The surface that the nanobody covered on its target, an ArsR family transcriptional regulator, combined the start of a helix, a charged helical patch, and a short strand leading into a loop. The nanobody's CDR2 loop lay against the start of the helix, CDR1 met the end of the strand, and CDR3 reached both the strand and the charged patch.

Target sequence: MVFRKLKSEAEIAIRHLKVLKAVMEKQPIGIFKLSDLLDMPKHRVRYSLRVLEQSGIIVPTQYGAMIRDEGYDKIEEMKKDVNELKDMIQNIEEILNEL

Starting nanobody: QVQLVESGGGLAKPGGSLRLSCVATGTILSIIDVGWYRQAPGKDRELVAEILGGDGPDYADSVKGRFTISRDDAKNAVYLQMSDLKSEDTAVYYCNIRIGQRVGGGETYPDYWGQGTRVTVSS

The two are predicted to dock like this:
């Protein structure tokens, strides 16, 4: 399937953003509470938190995950990236409709 | 540089108790996650107990009600109180600690492992 990998990566991104939203709303917050809040397995929450840490968006603390000061700028950058992705998806759809 | 020093292992009889200690030394900004793992002969290393940042404690089913993990951040120490010991608890026990530390101009959050302390439970 031509779009399988693209769809898979989008699903993963959605999962990370759900975790990020929960951290923004409830910080500081730990893995067990996030797992319960999101009805998401702990290992999946842990993976999303590690991705967000490596991206410089959150920081781990002894009290749970928190948004870094610099993380808010990175969130704004992600919003710009999404707009570019939306343009690319629209172009894919336009090409398909011409077939 | 961070080092973990484990102690408190040894020989115990079934039904007995041991208290494991793990002390982190070096330049430490914060203790984030702490855990105890064990590895029995011929088996893979398994999680026994953990306290994650903002959460915990959590235990493997095989030790619930018998073992208690605790931490003392003032001493940079992690403990495992082991009670009602059984022969299947025989293993090398390792502490694992995720530590905040500053390297250059940035903060990193690596995991450190102890060398292991042996616990033997036999009649």
């Amino acid at each position: 399937m031509v779009f399988r990998k693209l769809k898979s990566e989008a699903e993963i991104a959605i999962r990370h953003l759900k975790v990020l939203k929960a951290v923004m709303e409830k910080q500081p917050i730990g893995i067990f509470k996030l797992s319960d809040l999101l009805d998401m397995p702990k290992h999946r929450v842990r993976y999303s938190l590690r991705v967000l840490e490596q991206s410089g968006i959150i920081v781990p603390t002894q009290y749970g995950a928190m948004i870094r000061d610099e993380g808010y700028d990175k969130i704004e950058e992600m919003k710009k990236d999404v707009n570019e992705l939306k343009d690319m998806i629209q172009n894919i759809e336009e090409i398909l409709n011409e077939l | 540089q961070v080092q973990l020093v484990e102690s408190g292992g040894g020989l115990a009889k079934p039904g007995g108790s041991l208290r494991l200690s793990c002390v982190a030394t070096g330049t430490i900004l914060s203790i984030i996650d702490v855990g105890w793992y064990r590895q029995a002969p011929g088996k893979d290393r398994e999680l026994v107990a953990e306290i994650l940042g903002g959460d915990g404690p959590d235990y493997a089913d095989s030790v619930k009600g018998r073992f208690t993990i605790s931490r003392d951040d003032a001493k940079n120490a992690v403990y495992l109180q082991m009670s009602d010991l059984k022969s299947e608890d025989t293993a090398v026990y390792y502490c694992n600690i995720r530590i905040g530390q500053r390297v250059g101009g940035g903060e990193t959050y690596p995991d450190y492992w102890g060398q292991g302390t042996r616990v033997t439970v036999s009649s």

All structures and changes in binding described here were predicted, not measured. Each candidate was made from, and compared with, the template, meaning the best design up to that point. Numbering is sequential along each chain, and residues belong to the nanobody unless marked as the target's.

## Candidate 1: positions 52, 55 and 98

Mutating leucine 52 to aspartate, aspartate 55 to histidine and arginine 98 to serine made predicted binding much weaker. In CDR2, Leu52 had rested on target Ile31 and Phe32, while Asp55 hydrogen-bonded to the backbone of target Ile31, Phe32 and Lys33. Arg98 in CDR3 had formed a salt bridge with target Glu53. The candidate could not be placed reliably, and no one mutation could be blamed.

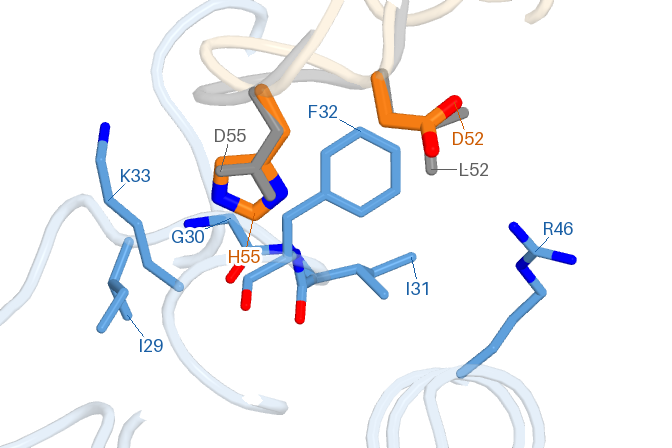
Aspartate 55 to histidine and leucine 52 to aspartate, overlaid on the template's pose, with old side chains gray, new ones orange, and target Ile29 through Lys33 and Arg46 blue. Dashes in these pictures mark polar contacts in a single prediction; the text follows the consensus of the predictions, so the two can differ.

## Candidate 2: positions 54, 55 and 58

Three CDR2 mutations, glycine 54 to serine, aspartate 55 to glutamate and aspartate 58 to serine, were together predicted to be very damaging. The Gly54 backbone had hydrogen-bonded to target Lys33 and Gln62, and Asp58 had paired with target Lys42. No dependable pose emerged. Glutamate may have been too long to reproduce the bonds of Asp55, although its effect was not isolated.

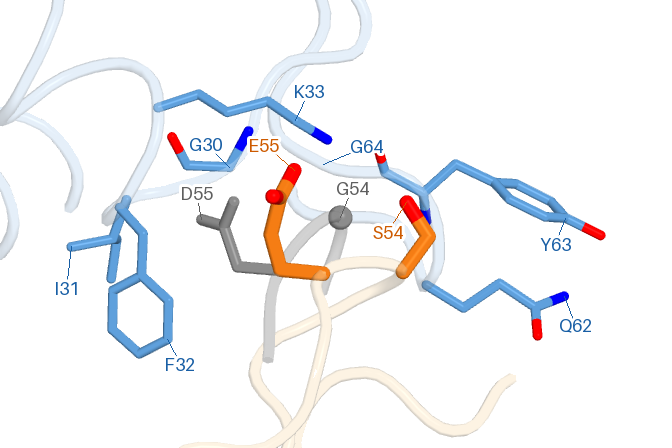
Aspartate 55 to glutamate and glycine 54 to serine, overlaid on the template's pose near target Gly30 through Lys33 and Gln62 through Gly64.

## Candidate 3: position 58

Predicted affinity was higher after mutation of aspartate 58 to histidine. The aspartate had touched target Phe32 and formed a salt bridge with target Lys42, whereas histidine kept only the first contact. The salt bridge was thus dispensable in the model, perhaps because an imidazole ring suited the neighboring phenyl ring better than a carboxylate did. This candidate became the template.

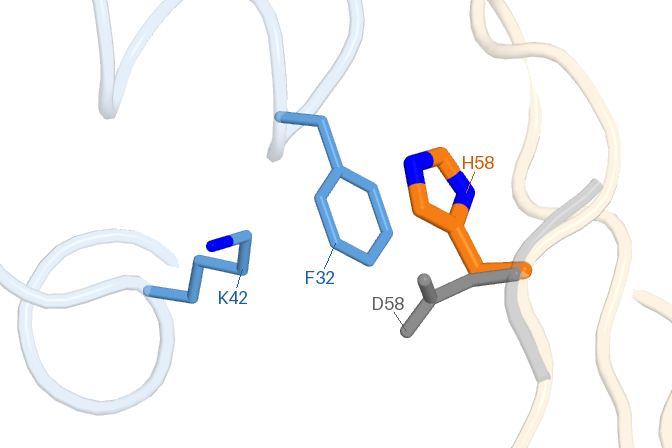
Aspartate 58 to histidine, beside target Phe32 and Lys42.

## Candidate 4: positions 30, 53 and 111

The combination of serine 30 to tyrosine, glycine 53 to alanine and aspartate 111 to serine was predicted to stabilize the complex. Ser30 in CDR1 had made no lasting contact, but Tyr30 lay against target Thr61 and Gln62 and hydrogen-bonded to the backbone of target Pro60. In CDR2, Ala53 settled against target Gln62, which glycine had only grazed.

Two interactions disappeared: the salt bridge from Asp111 in CDR3 to target Arg50, and the backbone hydrogen bond between Gly54 and target Gln62. The added packing plausibly outweighed them, although the contributions could not be separated. All three mutations joined His58 in the template.

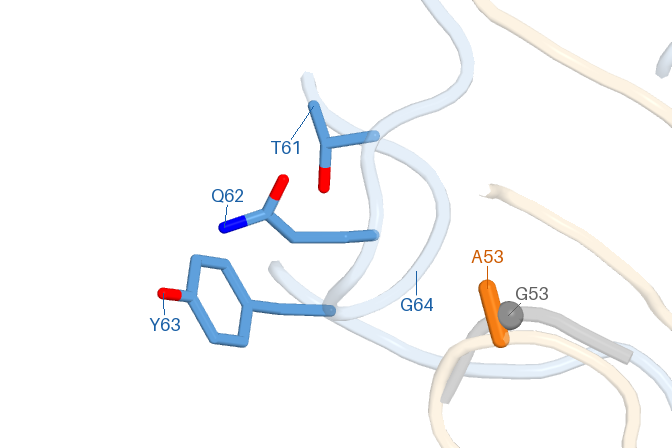
Glycine 53 to alanine, beside target Thr61, Gln62, Tyr63 and Gly64.

## Candidate 5: position 55

Changing aspartate 55 to tryptophan gave a far lower predicted affinity. Asp55 had nestled against target Gly30 and Phe32 while bonding to the backbone at the start of the helix. Such sites expose amide NH groups, whose hydrogen bonds a carboxylate can accept. A bulky indole probably could neither fit nor take over this role, though no reliable pose showed what it did.

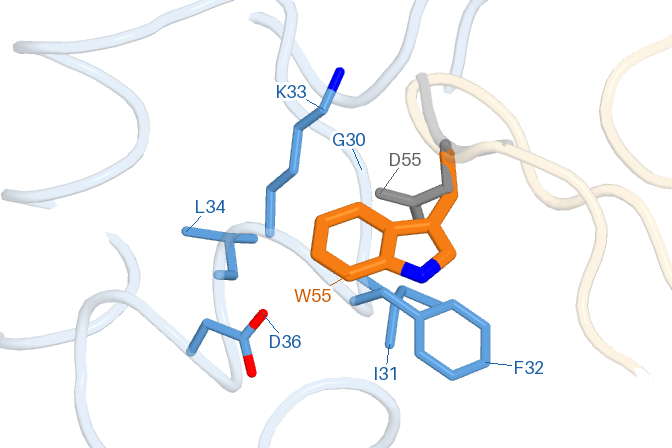
Aspartate 55 to tryptophan, overlaid on the template's pose near target Gly30 through Leu34.

## Candidate 6: position 55

The mutation of aspartate 55 to asparagine was predicted to be very harmful. Asn55 still touched target Gly30 and Phe32 and bonded to the backbone of target Phe32 and Lys33. However, its bond to target Ile31 was missing, as was the one from Gly54 to target Lys33. Because the two side chains are nearly equal in size, the result suggested a need for the charged carboxylate, which complements the partial positive charge at a helix's amino end.

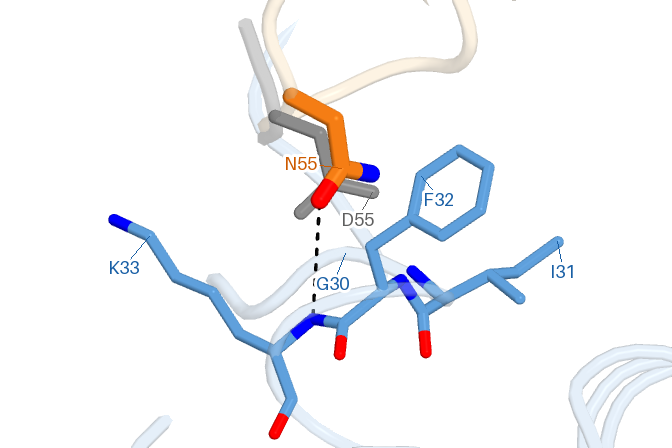
Aspartate 55 to asparagine, with target Gly30, Ile31, Phe32 and Lys33.

## Candidate 7: position 32

Predicted binding was much weaker on changing isoleucine 32 to serine. This CDR1 isoleucine had leaned on target Pro60, and without it the nanobody could not be positioned with confidence. A small polar side chain presumably made a poor cover for the nonpolar proline ring.

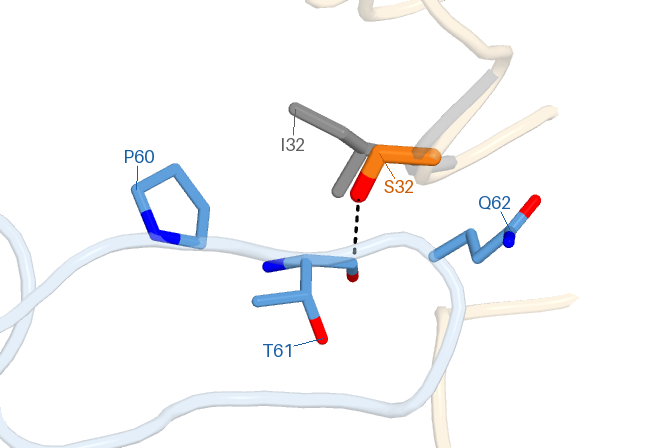
Isoleucine 32 to serine, near target Pro60, Thr61 and Gln62.

## Candidate 8: positions 50, 55 and 109

Together, glutamate 50 to leucine, aspartate 55 to serine and tyrosine 109 to lysine were predicted to destabilize the complex severely. In the template, Glu50 of CDR2 touched target Phe32, and Tyr109 of CDR3 covered target Val59 and Pro60. The new contacts were uncertain. Losing the Asp55 carboxylate may have been enough, but the other mutations could also have contributed.

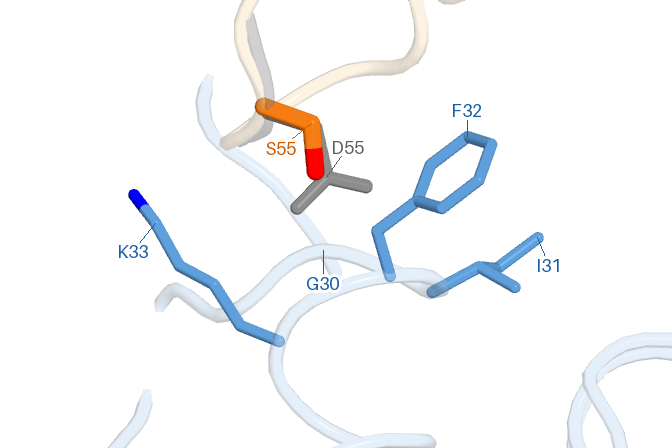
Aspartate 55 to serine, overlaid on the template's pose near target Gly30 through Lys33.

## Candidate 9: position 55

Mutating aspartate 55 to tyrosine left predicted affinity far lower, and no trustworthy pose was found. Tyrosine can form hydrogen bonds, but its hydroxyl is uncharged and sits at the far end of a large ring. It was probably unable to meet the backbone of target Ile31, Phe32 and Lys33 as aspartate had.

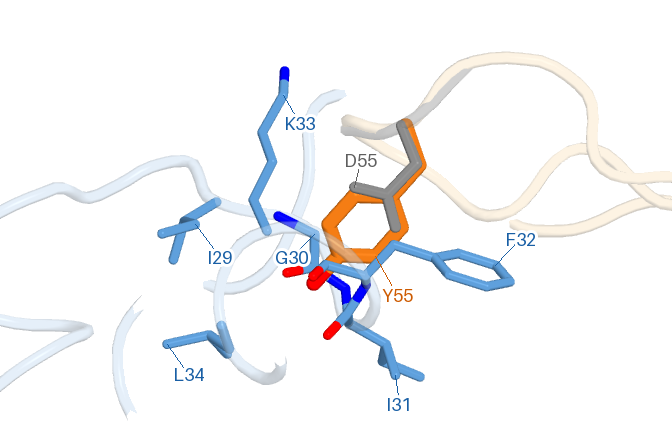
Aspartate 55 to tyrosine, overlaid on the template's pose near target Ile29 through Leu34.

## Candidate 10: positions 31, 58 and 98

This candidate carried isoleucine 31 to threonine, histidine 58 to isoleucine and arginine 98 to glutamine, and its predicted binding was far weaker. Ile31 in CDR1 had only brushed target Gln62, while His58 lay on target Phe32. Arg98 had paired with target Glu53 and rested against target Arg50 and Pro60. Loss of that salt bridge was a plausible cause, but three mutations and an uncertain pose left the matter open.

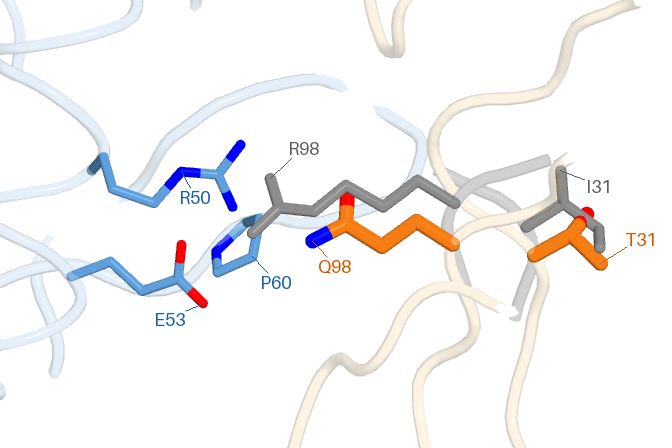
Arginine 98 to glutamine and isoleucine 31 to threonine, with target Arg50, Glu53 and Pro60.

## Candidate 11: positions 52, 53 and 54

The adjacent mutations leucine 52 to alanine, alanine 53 to leucine and glycine 54 to tyrosine were predicted to be highly damaging. This stretch of CDR2 had contacted target Ile31, Phe32, Lys33 and Gln62. No convincing complex was obtained. The mutations may have removed nonpolar packing at position 52 while crowding the space between the target's helix and loop.

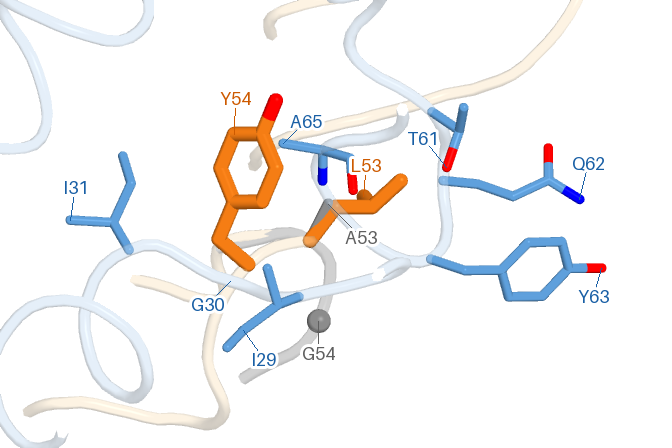
Glycine 54 to tyrosine and alanine 53 to leucine, overlaid on the template's pose near target Ile29 through Ile31 and Thr61 through Tyr63.

## Candidate 12: position 98

Predicted affinity was much lower with the mutation of arginine 98 to phenylalanine. The ring only skimmed target Arg50, and both the salt bridge to target Glu53 and the contact with target Pro60 vanished. Tyr109 gained a contact with target Glu53, and a positive charge no longer sat beside target Arg50, but these changes apparently did not compensate.

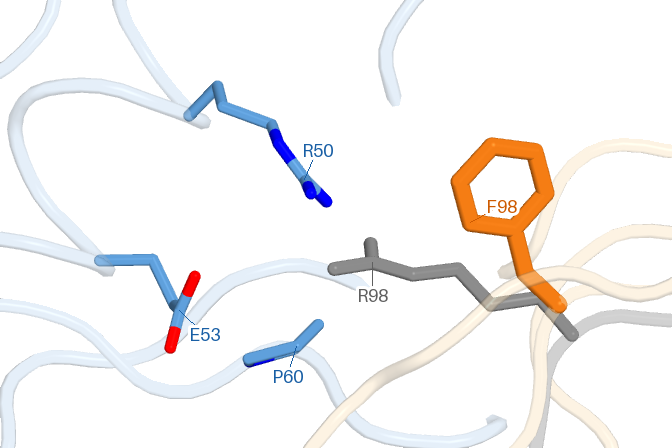
Arginine 98 to phenylalanine, with target Arg50, Glu53 and Pro60.

## Candidate 13: position 109

Changing tyrosine 109 to valine was predicted to destabilize the complex greatly. The tyrosine had spread across target Val59 and Pro60, whereas the valine candidate had no well-defined placement. Nonpolar character alone seemed insufficient, possibly because a short, branched side chain could not span the same surface.

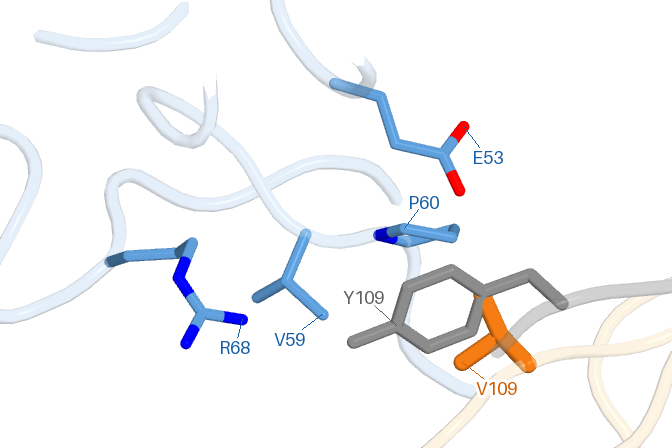
Tyrosine 109 to valine, near target Glu53, Val59, Pro60 and Arg68.

## Candidate 14: position 109

The mutation of tyrosine 109 to phenylalanine was predicted to be tolerated, with little change either way. Phe109 preserved the contacts with target Val59 and Pro60. Set beside the valine result, this suggested that the ring mattered and the hydroxyl added little. The template kept Tyr109.

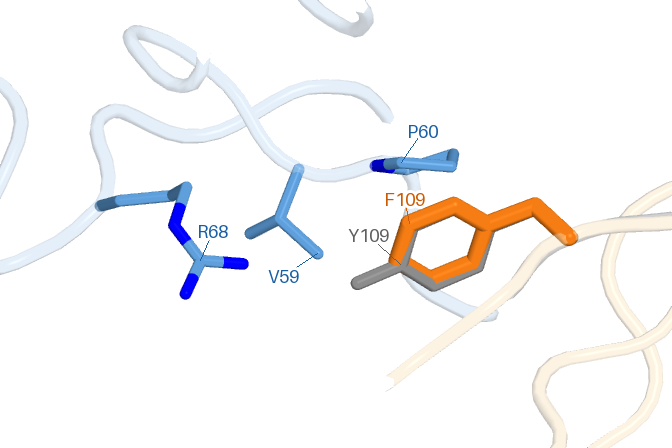
Tyrosine 109 to phenylalanine, near target Val59, Pro60 and Arg68.

## Candidate 15: position 98

Mutating arginine 98 to lysine made predicted binding far weaker. Lysine retained the salt bridge to target Glu53 but no longer lay against target Arg50 and Pro60, and Tyr30 lost its hydrogen bond to the backbone of that proline. Positive charge alone therefore appeared inadequate. Arginine's longer reach and flat guanidinium group probably supplied packing as well.

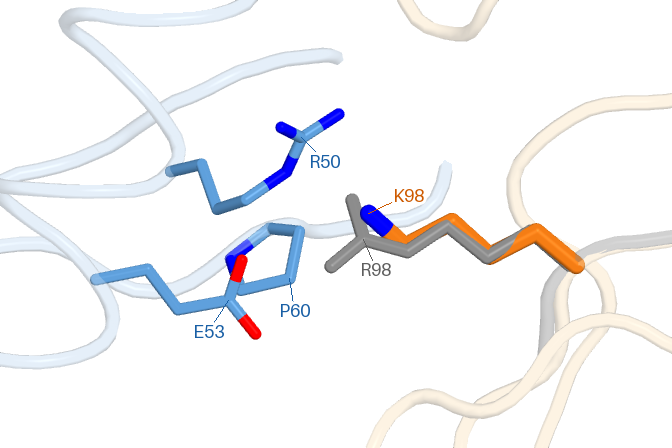
Arginine 98 to lysine, with target Arg50, Glu53 and Pro60.

## Candidate 16: position 107

Predicted affinity was essentially unchanged by mutating glutamate 107 to glycine. This CDR3 glutamate had made only glancing contact with target Val59, and glycine made none that persisted. There seemed to be little to lose here in this template, which retained Glu107.

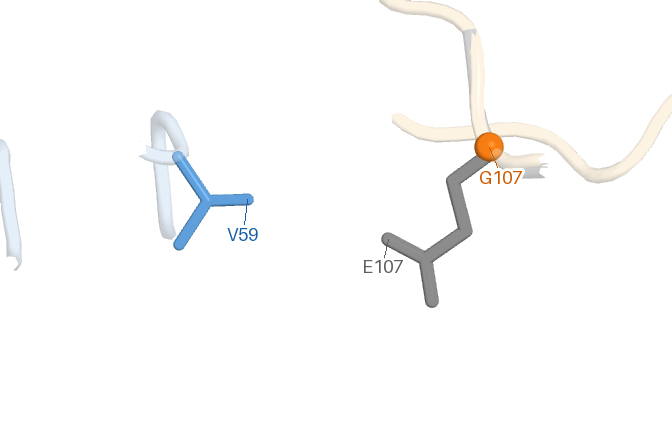
Glutamate 107 to glycine, near target Val59.

## Candidate 17: positions 53, 54 and 109

Combining alanine 53 to leucine, glycine 54 to alanine and tyrosine 109 to aspartate was predicted to be very harmful. The nanobody adopted a different pose. Position 53 moved from target Gln62 to target Leu49, Arg50 and Pro60, and position 54 exchanged its bond to target Lys33 for contacts with target Pro60, Gly64 and Ala65. Asp109 formed a salt bridge with target Arg50 in place of the ring's packing on the strand. These new contacts probably reflected a nanobody displaced from a better fit.

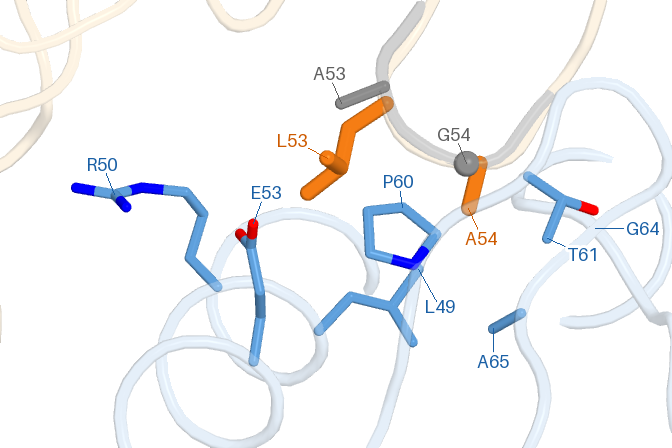
Glycine 54 to alanine and alanine 53 to leucine, with the template overlaid on the new pose near target Leu49, Arg50, Pro60, Gly64 and Ala65.

## Candidate 18: position 30

Changing tyrosine 30 to tryptophan was predicted to be advantageous. Trp30 kept the contacts with target Thr61 and Gln62 and the hydrogen bond to the backbone of target Pro60, and it also reached target Val59. The indole presumably covered more of the strand while still offering a hydrogen-bond donor. In CDR3, Glu107 gained a salt bridge with target Arg68 and Tyr109 a contact with target Glu53, either of which may have helped. This candidate became the template.

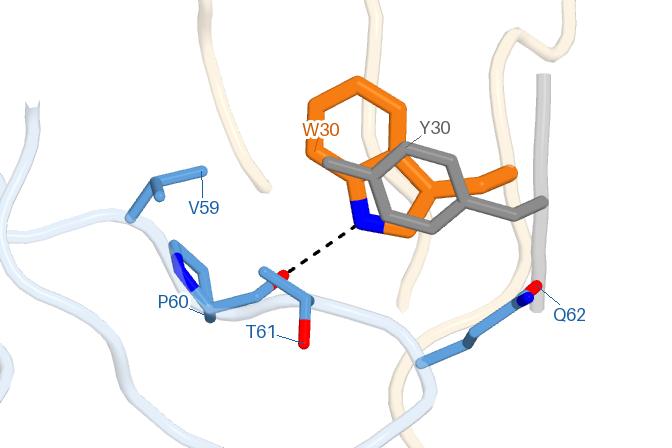
Tyrosine 30 to tryptophan, with target Val59, Pro60, Thr61 and Gln62.

## Candidate 19: position 98

The charge reversal of arginine 98 to aspartate gave a much lower predicted affinity. Arginine had paired with target Glu53 and lain against target Arg50, but aspartate held no consistent contact. It was probably too short to pack there, and its charge was unsuited to the target's glutamate. A new contact between Ile32 and target Thr61 did not make up the loss.

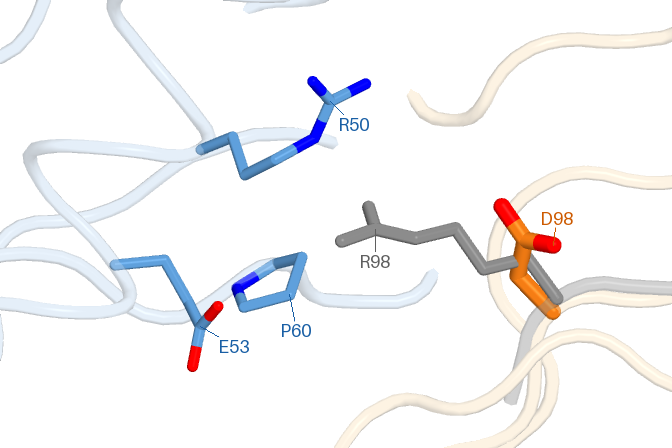
Arginine 98 to aspartate, with target Arg50, Glu53 and Pro60.

## The resulting design

Candidate 18 was the best design overall, with much stronger predicted binding than the starting nanobody and a confidently modelled interface. Its net mutations were serine 30 to tryptophan, glycine 53 to alanine, aspartate 58 to histidine and aspartate 111 to serine.

Final nanobody: QVQLVESGGGLAKPGGSLRLSCVATGTILWIIDVGWYRQAPGKDRELVAEILAGDGPHYADSVKGRFTISRDDAKNAVYLQMSDLKSEDTAVYYCNIRIGQRVGGGETYPSYWGQGTRVTVSS

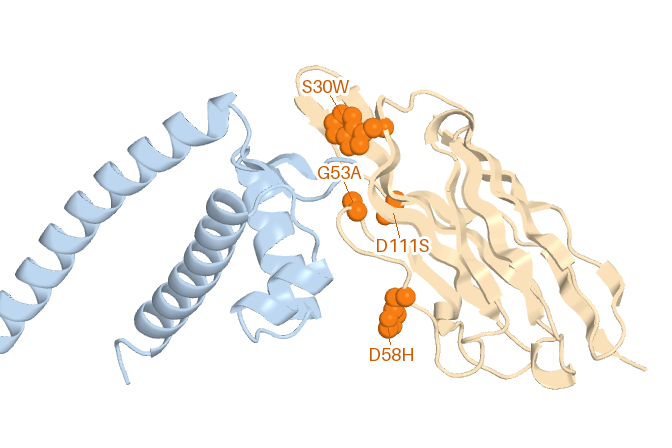
The whole final complex, with the target pale blue, the nanobody pale orange, and side chains that differ from the start as orange spheres.

At the start of the target's helix, the predictions favored a short carboxylate at position 55 to bond with the backbone, and histidine over aspartate at position 58 against target Phe32. Leu52 and the small residues Ala53 and Gly54 completed this contact, though none was tested alone. At the charged patch they favored arginine at position 98, which both packed against the target and paired with its Glu53.

Around target Val59 and Pro60, the predictions favored broad nonpolar coverage: tryptophan at position 30, isoleucine at position 32, and either tyrosine or phenylalanine at position 109. They argued against shrinking the side chains at positions 32 and 109, putting aromatic bulk at position 55, or removing the positive charge at position 98. Even the close substitutes, asparagine for Asp55 and lysine for Arg98, were predicted to be very damaging.